Antibody variants against an archaeal 8-oxo-dGTP diphosphatase

An aspartate close to the C terminus marked the binding site on the 8-oxo-dGTP diphosphatase of Candidatus Nanohaloarchaea, where both chains of the starting antibody Fv met it. Every structure and every effect on binding described here came from computation, and none from experiment.

Target sequence: MEYKGEVALGIIRNQGKYLIMIRSNSNSSSGKWAFLGGKIKDQETPNEAVKREIKEETNLDAEILGSGESYQDKGELGSWKMHPFLLKAKSRNVRMNQEHDRHRWIHLDELSELDTLGDTKAPQKMDLI

Starting design: VH: QVQLVQSGAEVKKPGASVKVSCKGSGYSFDSFFIHWVRQAPGQRLEWIGEILPDDGRTKYNQKFKGRVTLTVDISASTAYMELSSLRSEDTAVYYCARLITFFFVVPPQDIWGQGTLVTVSS VL: DVVMTQSPLSLPVTPGEPASISCRSSQSSLDDNGTIFVNWYLQKPGQSPQLLIYGTSNRASGVPDRFSGSGSGTDFTLKISRVEAEDVGVYYCMQRFRGLVTFGQGTKVEIK

Modelled complex:
């Protein structure tokens, strides 16, 4: 399988709720809810990438609890290799940067009520639901 | 050392209730489901239900819904299973476990309690 | 109702011979996220179950390499390349799907 790139995806939990965010209009996915994620950089492990993205995007202090098997996320122009992680956040005090407009802490059963990106199926692949 | 340690064997009469405890140590207790599984003499393993200590969310095998209650005491790192209206068919060894049902970053470990024999007899 | 069906239910073996146990799930997913993963357990007499294989094909820590798991869709297999006397016991397959856990009936492996 040839991939367009690799993404570290962070499923961040605090006391039974999970962080989701809306990207700002400065990004191609603006207006849709998604779990936190970003491209894995050259010479960066998936673990390093998810920790870096969390710090950059939310400033949360979070501990990796585990990871799931990588999977393909198909797009119009190719596929992304997704590396999903489950993390425990020590608080819900998100400090967003300019890449995101909003955040919410939800129970996972609320996902069906939201306009989300396709990669929000990661909780099912990680057996969280 | 990561472990789950269960309360001791119990003998009960039909119609009574039993509450089995399961104390976890050596890992982040609140972060992972605790599953309950039983095994009657000579029978297969049978899943009873699960609880996520982080928020107390439960799921139960429909067979036991209405008779089983799963709870946790996070400050004591202890999970509990209470089974009511006991019958002789409930005679079994009851296990608590932290199960791996998906890929995890190392070490990939199931943790099982030692089992608790509950005997229901008149 | 999800059913995990094992075959055979009884498997007498001679030490040194290979052994193979099948497990079939009655449940499959029709979407991209519906891959079924199966764990395999050995329960020796008087003991709690021990994890052998997780996620269909991955050996748990400390499990000898004579144990291997495979499968896809709804059909899964545990193989023991050379059975040893210590391998006797009851083998269970298990899946978790949407929070519900189901065990197979068990396969009793014993020395002939």
């Amino acid at each position: 399988m040839e991939y367009k790139g690799e993404v570290a995806l962070g499923i961040i939990r605090n006391q039974g709720k999970y962080l989701i965010m809306i990207r700002s209009n400065s990004n191609s996915s603006s207006g849709k809810w998604a779990f936190l994620g970003g491209k894995i950089k050259d010479q960066e492990t998936p673990n390093e990438a998810v920790k870096r993205e969390i710090k950059e995007e939310t400033n949360l202090d979070a501990e990796i609890l585990g990871s799931g098997e990588s999977y393909q996320d198909k797009g119009e122009l190719g596929s992304w290799k997704m590396h999903p992680f489950l993390l425990k956040a020590k608080s819900r005090n998100v400090r967003m940067n300019q890449e995101h407009d909003r955040h919410r802490w939800i129970h996972l059963d609320e996902l069906s009520e939201l306009d989300t990106l396709g990669d929000t199926k990661a909780p099912q692949k990680m057996d969280l639901i | 050392q990561v472990q789950l340690v269960q309360s001791g064997a119990e003998v009960k009469k039909p119609g009574a209730s039993v509450k089995v405890s399961c104390k976890g140590s050596g890992y982040s207790f609140d972060s992972f489901f605790i599953h309950w599984v039983r095994q009657a003499p000579g029978q297969r393993l049978e899943w009873i239900g699960e609880i996520l200590p982080d928020d107390g969310r439960t799921k139960y095998n429909q067979k036991f819904k209405g008779r089983v209650t799963l709870t946790v005491d996070i400050s004591a790192s202890t999970a509990y299973m209470e089974l009511s209206s006991l019958r002789s068919e409930d005679t079994a060894v009851y296990y608590c476990a932290r199960l791996i049902t998906f890929f995890f970053v190392v070490p990939p470990q199931d943790i099982w309690g030692q089992g608790t024999l509950v005997t229901v007899s008149s | 109702d999800v059913v995990m069906t094992q075959s055979p239910l009884s498997l007498p073996v001679t030490p040194g011979e290979p052994a193979s146990i099948s497990c079939r799930s009655s449940q499959s997913s029709l979407d991209d996220n519906g891959t079924i993963f199966v764990n395999w357990y050995l329960q020796k007499p008087g003991q709690s179950p021990q994890l052998l294989i997780y996620g269909t094909s991955n050996r748990a820590s400390g499990v000898p390499d004579r144990f291997s798991g495979s499968g896809s869709g709804t059909d899964f297999t545990l193989k023991i390349s050379r059975v040893e006397a210590e391998d006797v016991g009851v083998y269970y397959c298990m899946q978790r799907f949407r929070g519900l856990v189901t065990f197979g009936q068990g396969t009793k492996v014993e020395i002939k």

Residues were numbered sequentially along each chain, with antibody residues labelled heavy or light. The aspartate, target D127, initially contacted heavy T101, heavy F102 and light R96, while heavy CDR1 and CDR2 reached target R13, L65 and K88. Each trial was built on and compared with the template, the best design up to that point.

Trial 1 changed F to Y at heavy position 32 and V to G at heavy position 105. The phenylalanine had rested on target L65, and the valine had grazed target G66. Predicted binding was reduced, and the variant could not be placed reliably. The added hydroxyl may have suited the leucine poorly, or glycine may have loosened heavy CDR3.

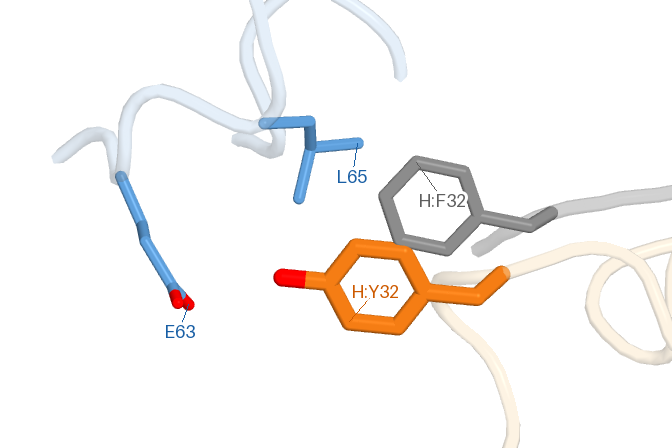
F to Y at heavy position 32 near target E63 and L65, with the old side chain gray, the new one orange and target residues blue. Throughout, dashed lines are the polar contacts of just the one model drawn; some don't hold up in repeat predictions, and the text doesn't count them.

Trial 2 substituted S to W at heavy position 31 and F to K at heavy position 102. The serine had touched target L65 and made a backbone hydrogen bond to R13, while the phenylalanine had lain against target K125, M126 and D127. The pair was predicted to be harmful. No dependable pose emerged, but crowding by tryptophan or repulsion between the new lysine and target K125 was plausible.

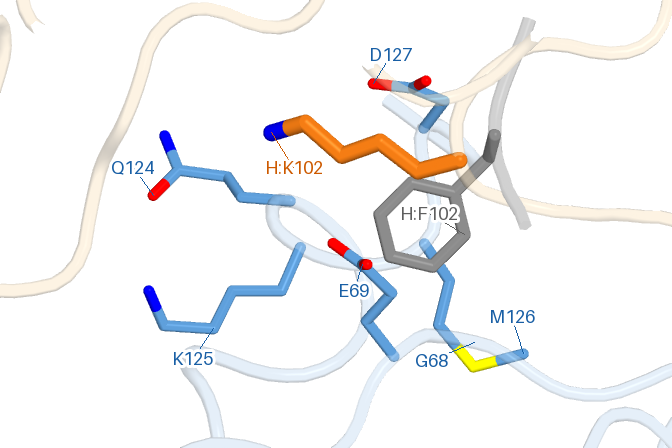
F to K at heavy position 102, beside target K125, M126 and D127.

In trial 3, D to Y at heavy position 54 accompanied F to N at heavy position 104. The aspartate had formed a salt bridge with target R13 and hydrogen bonds to the backbone of Q15 and G16; the phenylalanine had brushed target G66 and S67. The result was a predicted loss. The binding geometry was uncertain, although tyrosine may have been too large to sit against this target loop.

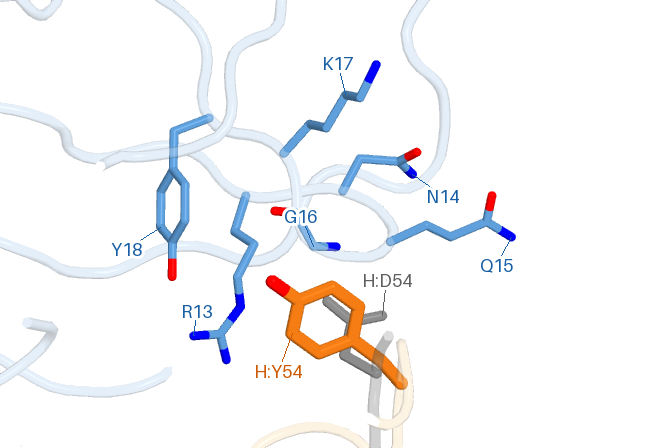
D to Y at heavy position 54, overlaid on the template pose near target R13, Q15 and G16.

Trial 4 changed F to Q at heavy position 102 and F to L at heavy position 103. The first ring had contacted target K125, M126 and D127, and the second target E69. Predicted binding was greatly improved, and the variant became the template. Heavy Q102 lay against target M126 and D127, hydrogen bonding to the latter through both side chain and backbone. Heavy L103 settled onto target G66, S67, L86 and M126, and heavy F104 gained contact with target G68 and E69. Leucine probably fitted a nonpolar patch that the rigid ring had missed, while glutamine offered the aspartate a polar partner, though their contributions could not be separated.

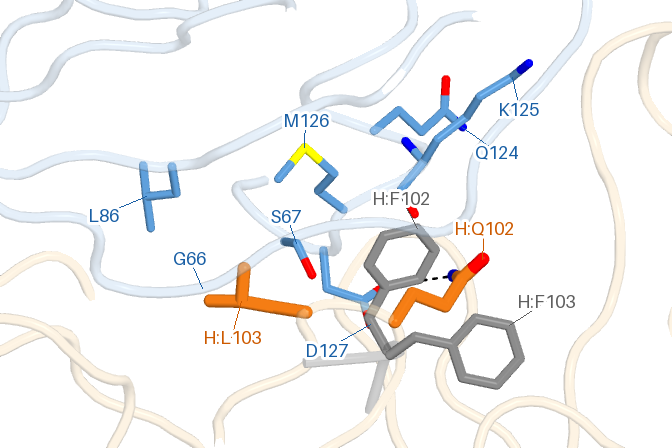
F to Q at heavy position 102 and F to L at heavy position 103, with target G66, S67, L86, M126 and D127.

Trial 5 introduced S to P at heavy position 28, which had hydrogen bonded to target K88, and L to I at heavy position 103, on the patch around target L86. These substitutions were expected to hurt. Proline made no lasting contact, isoleucine no longer reached target S67, and heavy Q102 lost its backbone bond to target D127, although light F37 gained contact with target E69. The missing hydroxyl, or isoleucine's branching nearer the backbone, could have been responsible.

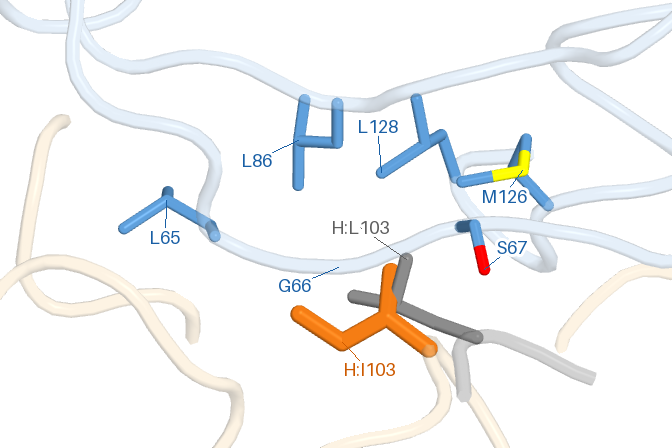
L to I at heavy position 103, among target G66, S67, L86 and M126.

Trial 6 combined D to Q at heavy position 30 with T to R at heavy position 101. The old residues had made a salt bridge to target K88 and a hydrogen bond to target D127, respectively. A large predicted loss followed, with no trustworthy pose. Glutamine removed a complementary charge, and arginine, though opposite in charge to target D127, may have been too long for the threonine's place.

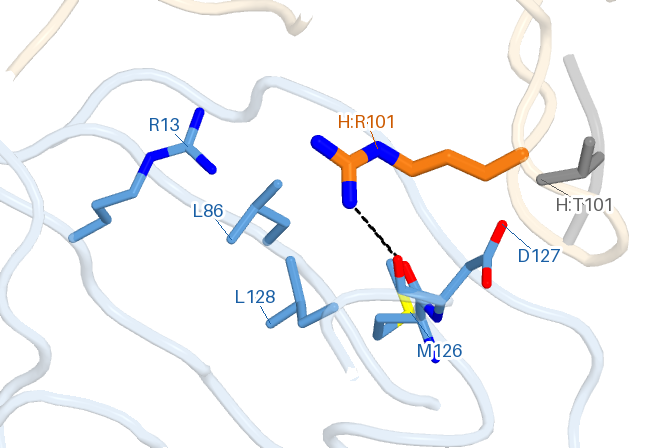
T to R at heavy position 101, near target M126, D127 and L128.

The substitutions in trial 7 were D to H at heavy position 54, the partner of target R13, Q15 and G16, and N to W at light position 33, which had just reached target K121. Predicted binding was sharply reduced. The complex was poorly defined, so the lost salt bridge and the bulk of two new rings remained only possible causes.

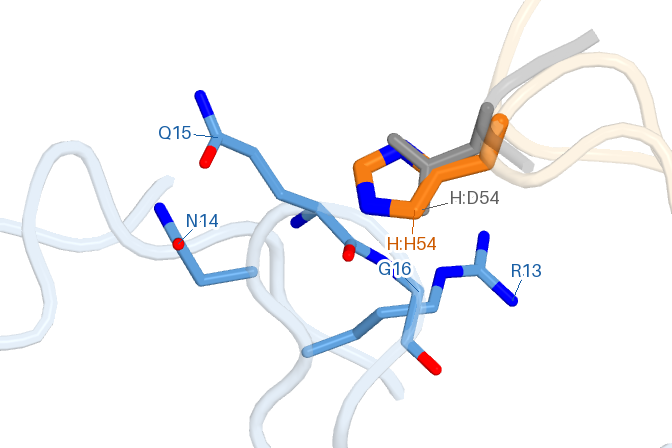
D to H at heavy position 54, facing target R13 through G16.

Trial 8 changed S to D at heavy position 28 and D to V at heavy position 54. The serine had hydrogen bonded to target K88, and the aspartate had made polar bonds to target R13, Q15 and G16. The pair was predicted to be helpful and was carried forward. Heavy D28 formed a salt bridge with target K88, while heavy D30 lost its own. Heavy V54 nestled against target R13, Q15 and G16, and light F37 met target E69. The new charge pairing may have driven the gain, or compact packing may have served better than the old polar bonds.

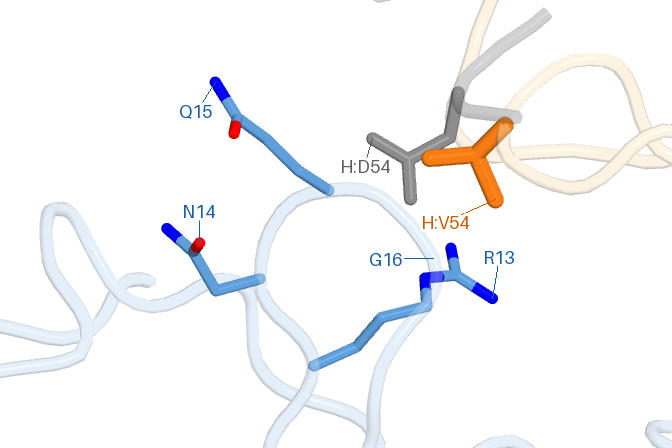
D to V at heavy position 54, with target R13, Q15 and G16.

Trial 9 made D to Q at heavy position 28, which had paired with target K88, and V to Q at heavy position 54, which had rested on target R13, Q15 and G16. This was expected to hurt badly. No reliable arrangement was found; presumably a neutral amide replaced the charge, the compact nonpolar shape or both poorly.

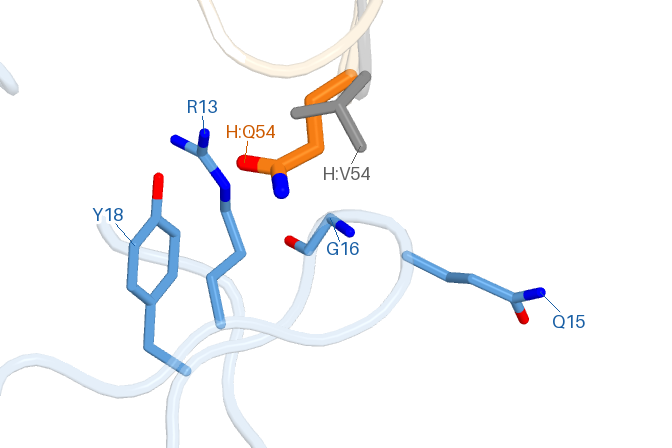
V to Q at heavy position 54, superimposed on the template pose beside target R13, Q15, G16 and Y18.

In trial 10, R to I at heavy position 57 was paired with Q to E at heavy position 102. The arginine had hydrogen bonded to the backbone of target L128, and the glutamine had touched target K125 and D127, with a backbone bond to the latter. The predicted loss was large and the pose uncertain. Isoleucine's side chain could not donate a hydrogen bond, and glutamate was probably repelled by target D127.

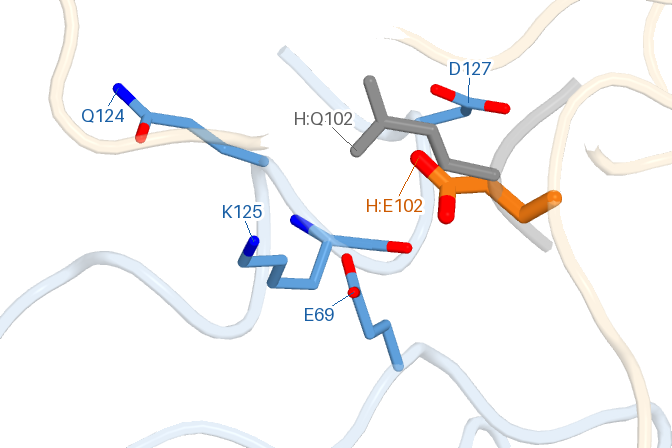
Q to E at heavy position 102, near target E69, K125 and D127.

Trial 11 substituted V to S at heavy position 54 and D to I at heavy position 55. The valine had covered target R13, Q15 and G16, whereas the aspartate had only skimmed G16. Together they were predicted to be very harmful. Without a credible pose, the reduced nonpolar surface of serine was only a tentative explanation.

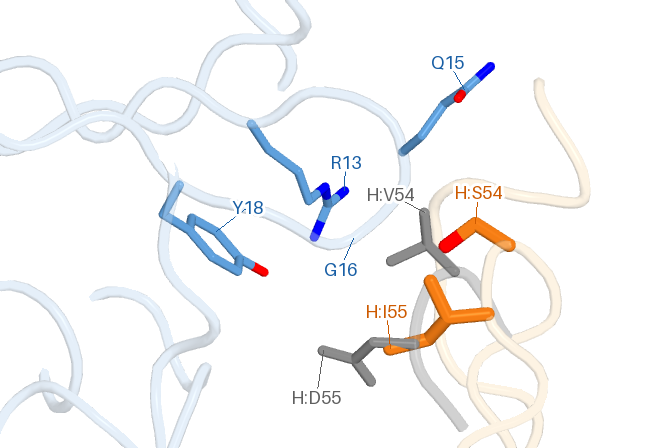
V to S at heavy position 54 and D to I at heavy position 55, alongside target R13, Q15, G16 and Y18.

Trial 12 changed D to Y at heavy position 28 and V to N at heavy position 54, replacing the salt bridge partner of target K88 and the residue against target R13, Q15 and G16. Predicted binding was much reduced, and no contacts could be assigned with confidence. As in trial 9, losing the acid, the valine or both probably mattered.

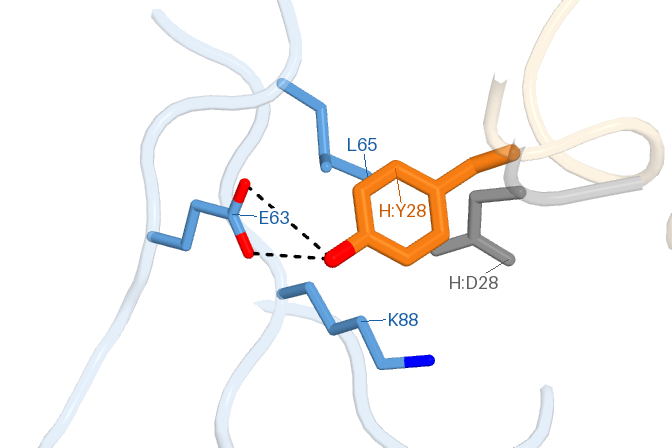
D to Y at heavy position 28, with target E63, L65 and K88.

Trial 13 involved F to Y at heavy position 33 and N to A at light position 33. The phenylalanine had lightly touched target D127 and L128, and the asparagine had made a backbone hydrogen bond to target K125. The outcome was a large predicted loss. Tyrosine bonded to the backbone of target D127, but alanine held no steady contact and heavy Q102 came away from target K125. The new bond apparently did not repay the lost contacts.

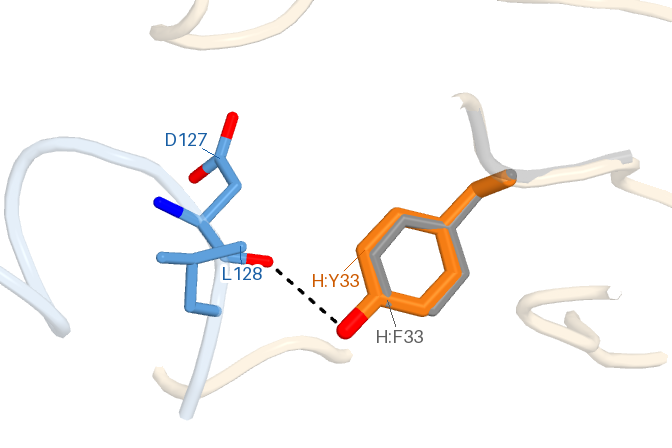
F to Y at heavy position 33, next to target D127 and L128.

Trial 14 changed D to E at heavy position 30 and G to Y at light position 99, neither of which had a persistent target contact in the template. The substitutions were expected to help, and both entered the template. Heavy E30 formed a salt bridge with target K88, probably because its extra methylene extended its reach. Light Y99 made no stable contact with the target, so any contribution from it was unexplained.

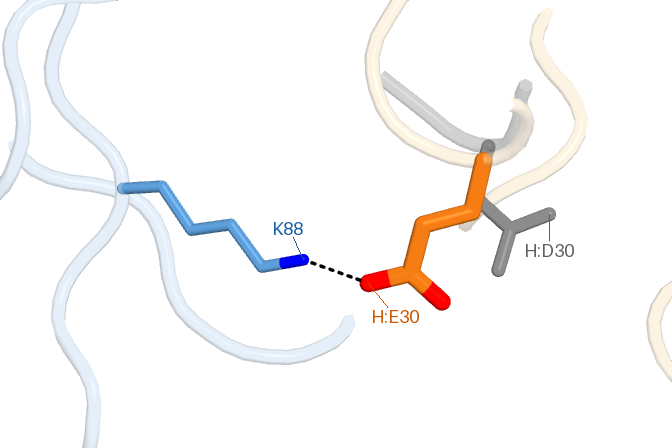
D to E at heavy position 30, with target K88.

Trial 15 brought together F to D at heavy position 33, which had grazed target D127, and L to A at heavy position 103, which had spanned target G66, S67, L86 and M126. Predicted binding was reduced. Alanine retained only target M126, while heavy Q102 lost its packing against that residue and light R96 its packing against target D127. The patch was probably underfilled, and the new aspartate, still at the edge of target D127, may have added repulsion.

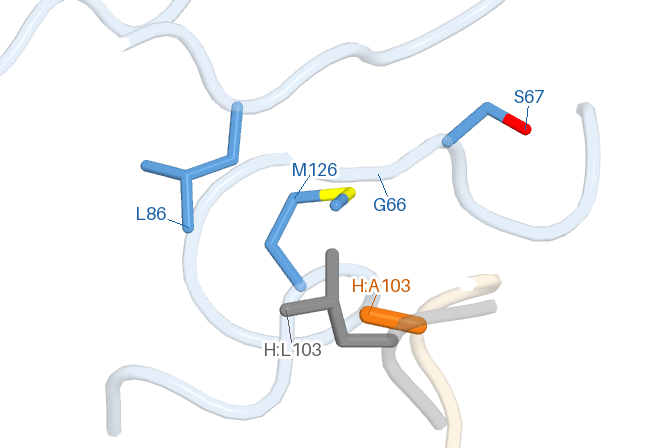
L to A at heavy position 103, opposite target G66, S67, L86 and M126.

Trial 16 substituted F to N at heavy position 104 and V to L at heavy position 105. The former had shared a backbone hydrogen bond with target S67, and the latter had brushed target L65 and G66. The pair was predicted to be harmful. The bond survived and leucine still grazed target L65, though heavy Q102 lost contact with target M126. These small changes did not clearly explain the result.

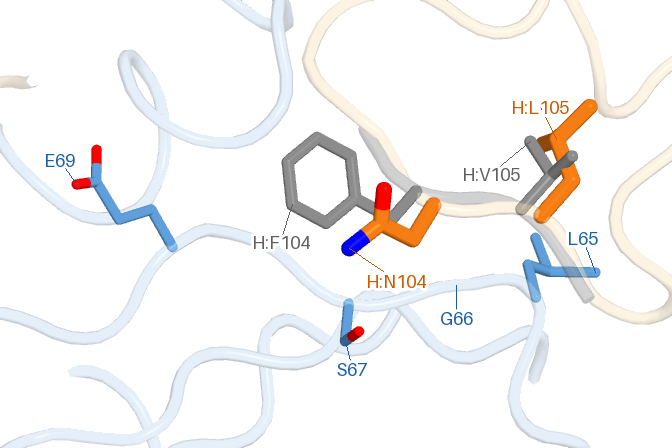
F to N at heavy position 104 and V to L at heavy position 105, along target L65, G66, S67 and E69.

Trial 17 changed R to Y at heavy position 57 and T to P at heavy position 101, which had hydrogen bonded to the target's L128 backbone and to D127, respectively. A large predicted loss resulted. Both bonds disappeared and the antibody shifted: heavy V54 left target R13 and G16, and heavy Q102 left target M126, while heavy D55 and F104 picked up target G66 or G16, the aspartate taking the latter. The two bonds may have helped to hold the antibody in register.

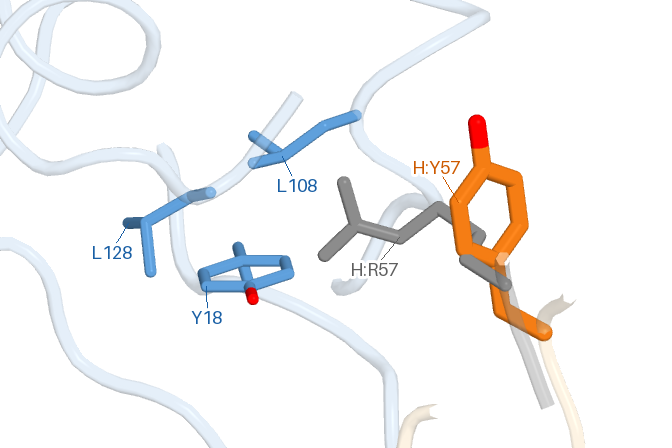
R to Y at heavy position 57, near target Y18, L108 and L128.

The best design overall was that of trial 14, with a confidently modelled interface and predicted binding far above that of the start. It carried the substituted residues heavy D28, E30, V54, Q102 and L103, and light Y99.

Final design: VH: QVQLVQSGAEVKKPGASVKVSCKGSGYDFESFFIHWVRQAPGQRLEWIGEILPVDGRTKYNQKFKGRVTLTVDISASTAYMELSSLRSEDTAVYYCARLITQLFVVPPQDIWGQGTLVTVSS VL: DVVMTQSPLSLPVTPGEPASISCRSSQSSLDDNGTIFVNWYLQKPGQSPQLLIYGTSNRASGVPDRFSGSGSGTDFTLKISRVEAEDVGVYYCMQRFRYLVTFGQGTKVEIK

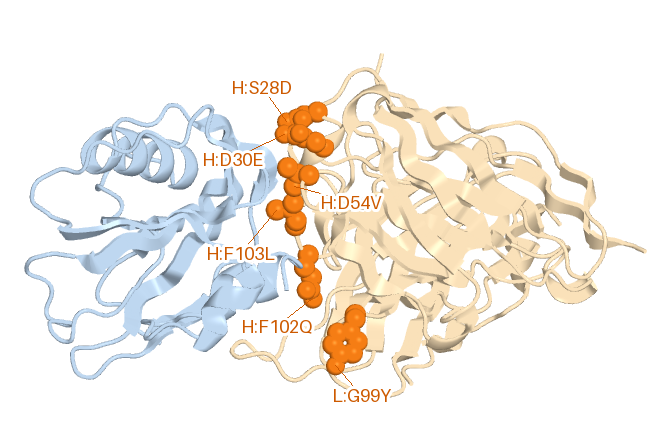
The final complex, with the target pale blue, the antibody pale orange and side chains differing from the start as orange spheres.

Because substitutions always came in pairs, preferences at single positions remained inferences. The predictions favored leucine at heavy position 103 against target L86 and M126, and neutral hydrogen bonding residues, heavy T101 and Q102, around target D127, with light R96 supplying the opposite charge. They also favored acids at heavy positions 28 and 30 for target K88, a compact valine at heavy position 54, and heavy R57 as a donor to the backbone of target L128. Heavy F104 and V106 added backbone bonds to target S67 and L65, and heavy S31 and F32 covered that leucine. The predictions argued against acids beside target D127, a smaller or differently shaped residue at heavy position 103, rings or neutral polar side chains at heavy position 54, and giving up the hydrogen bonds to the target's C-terminal loop.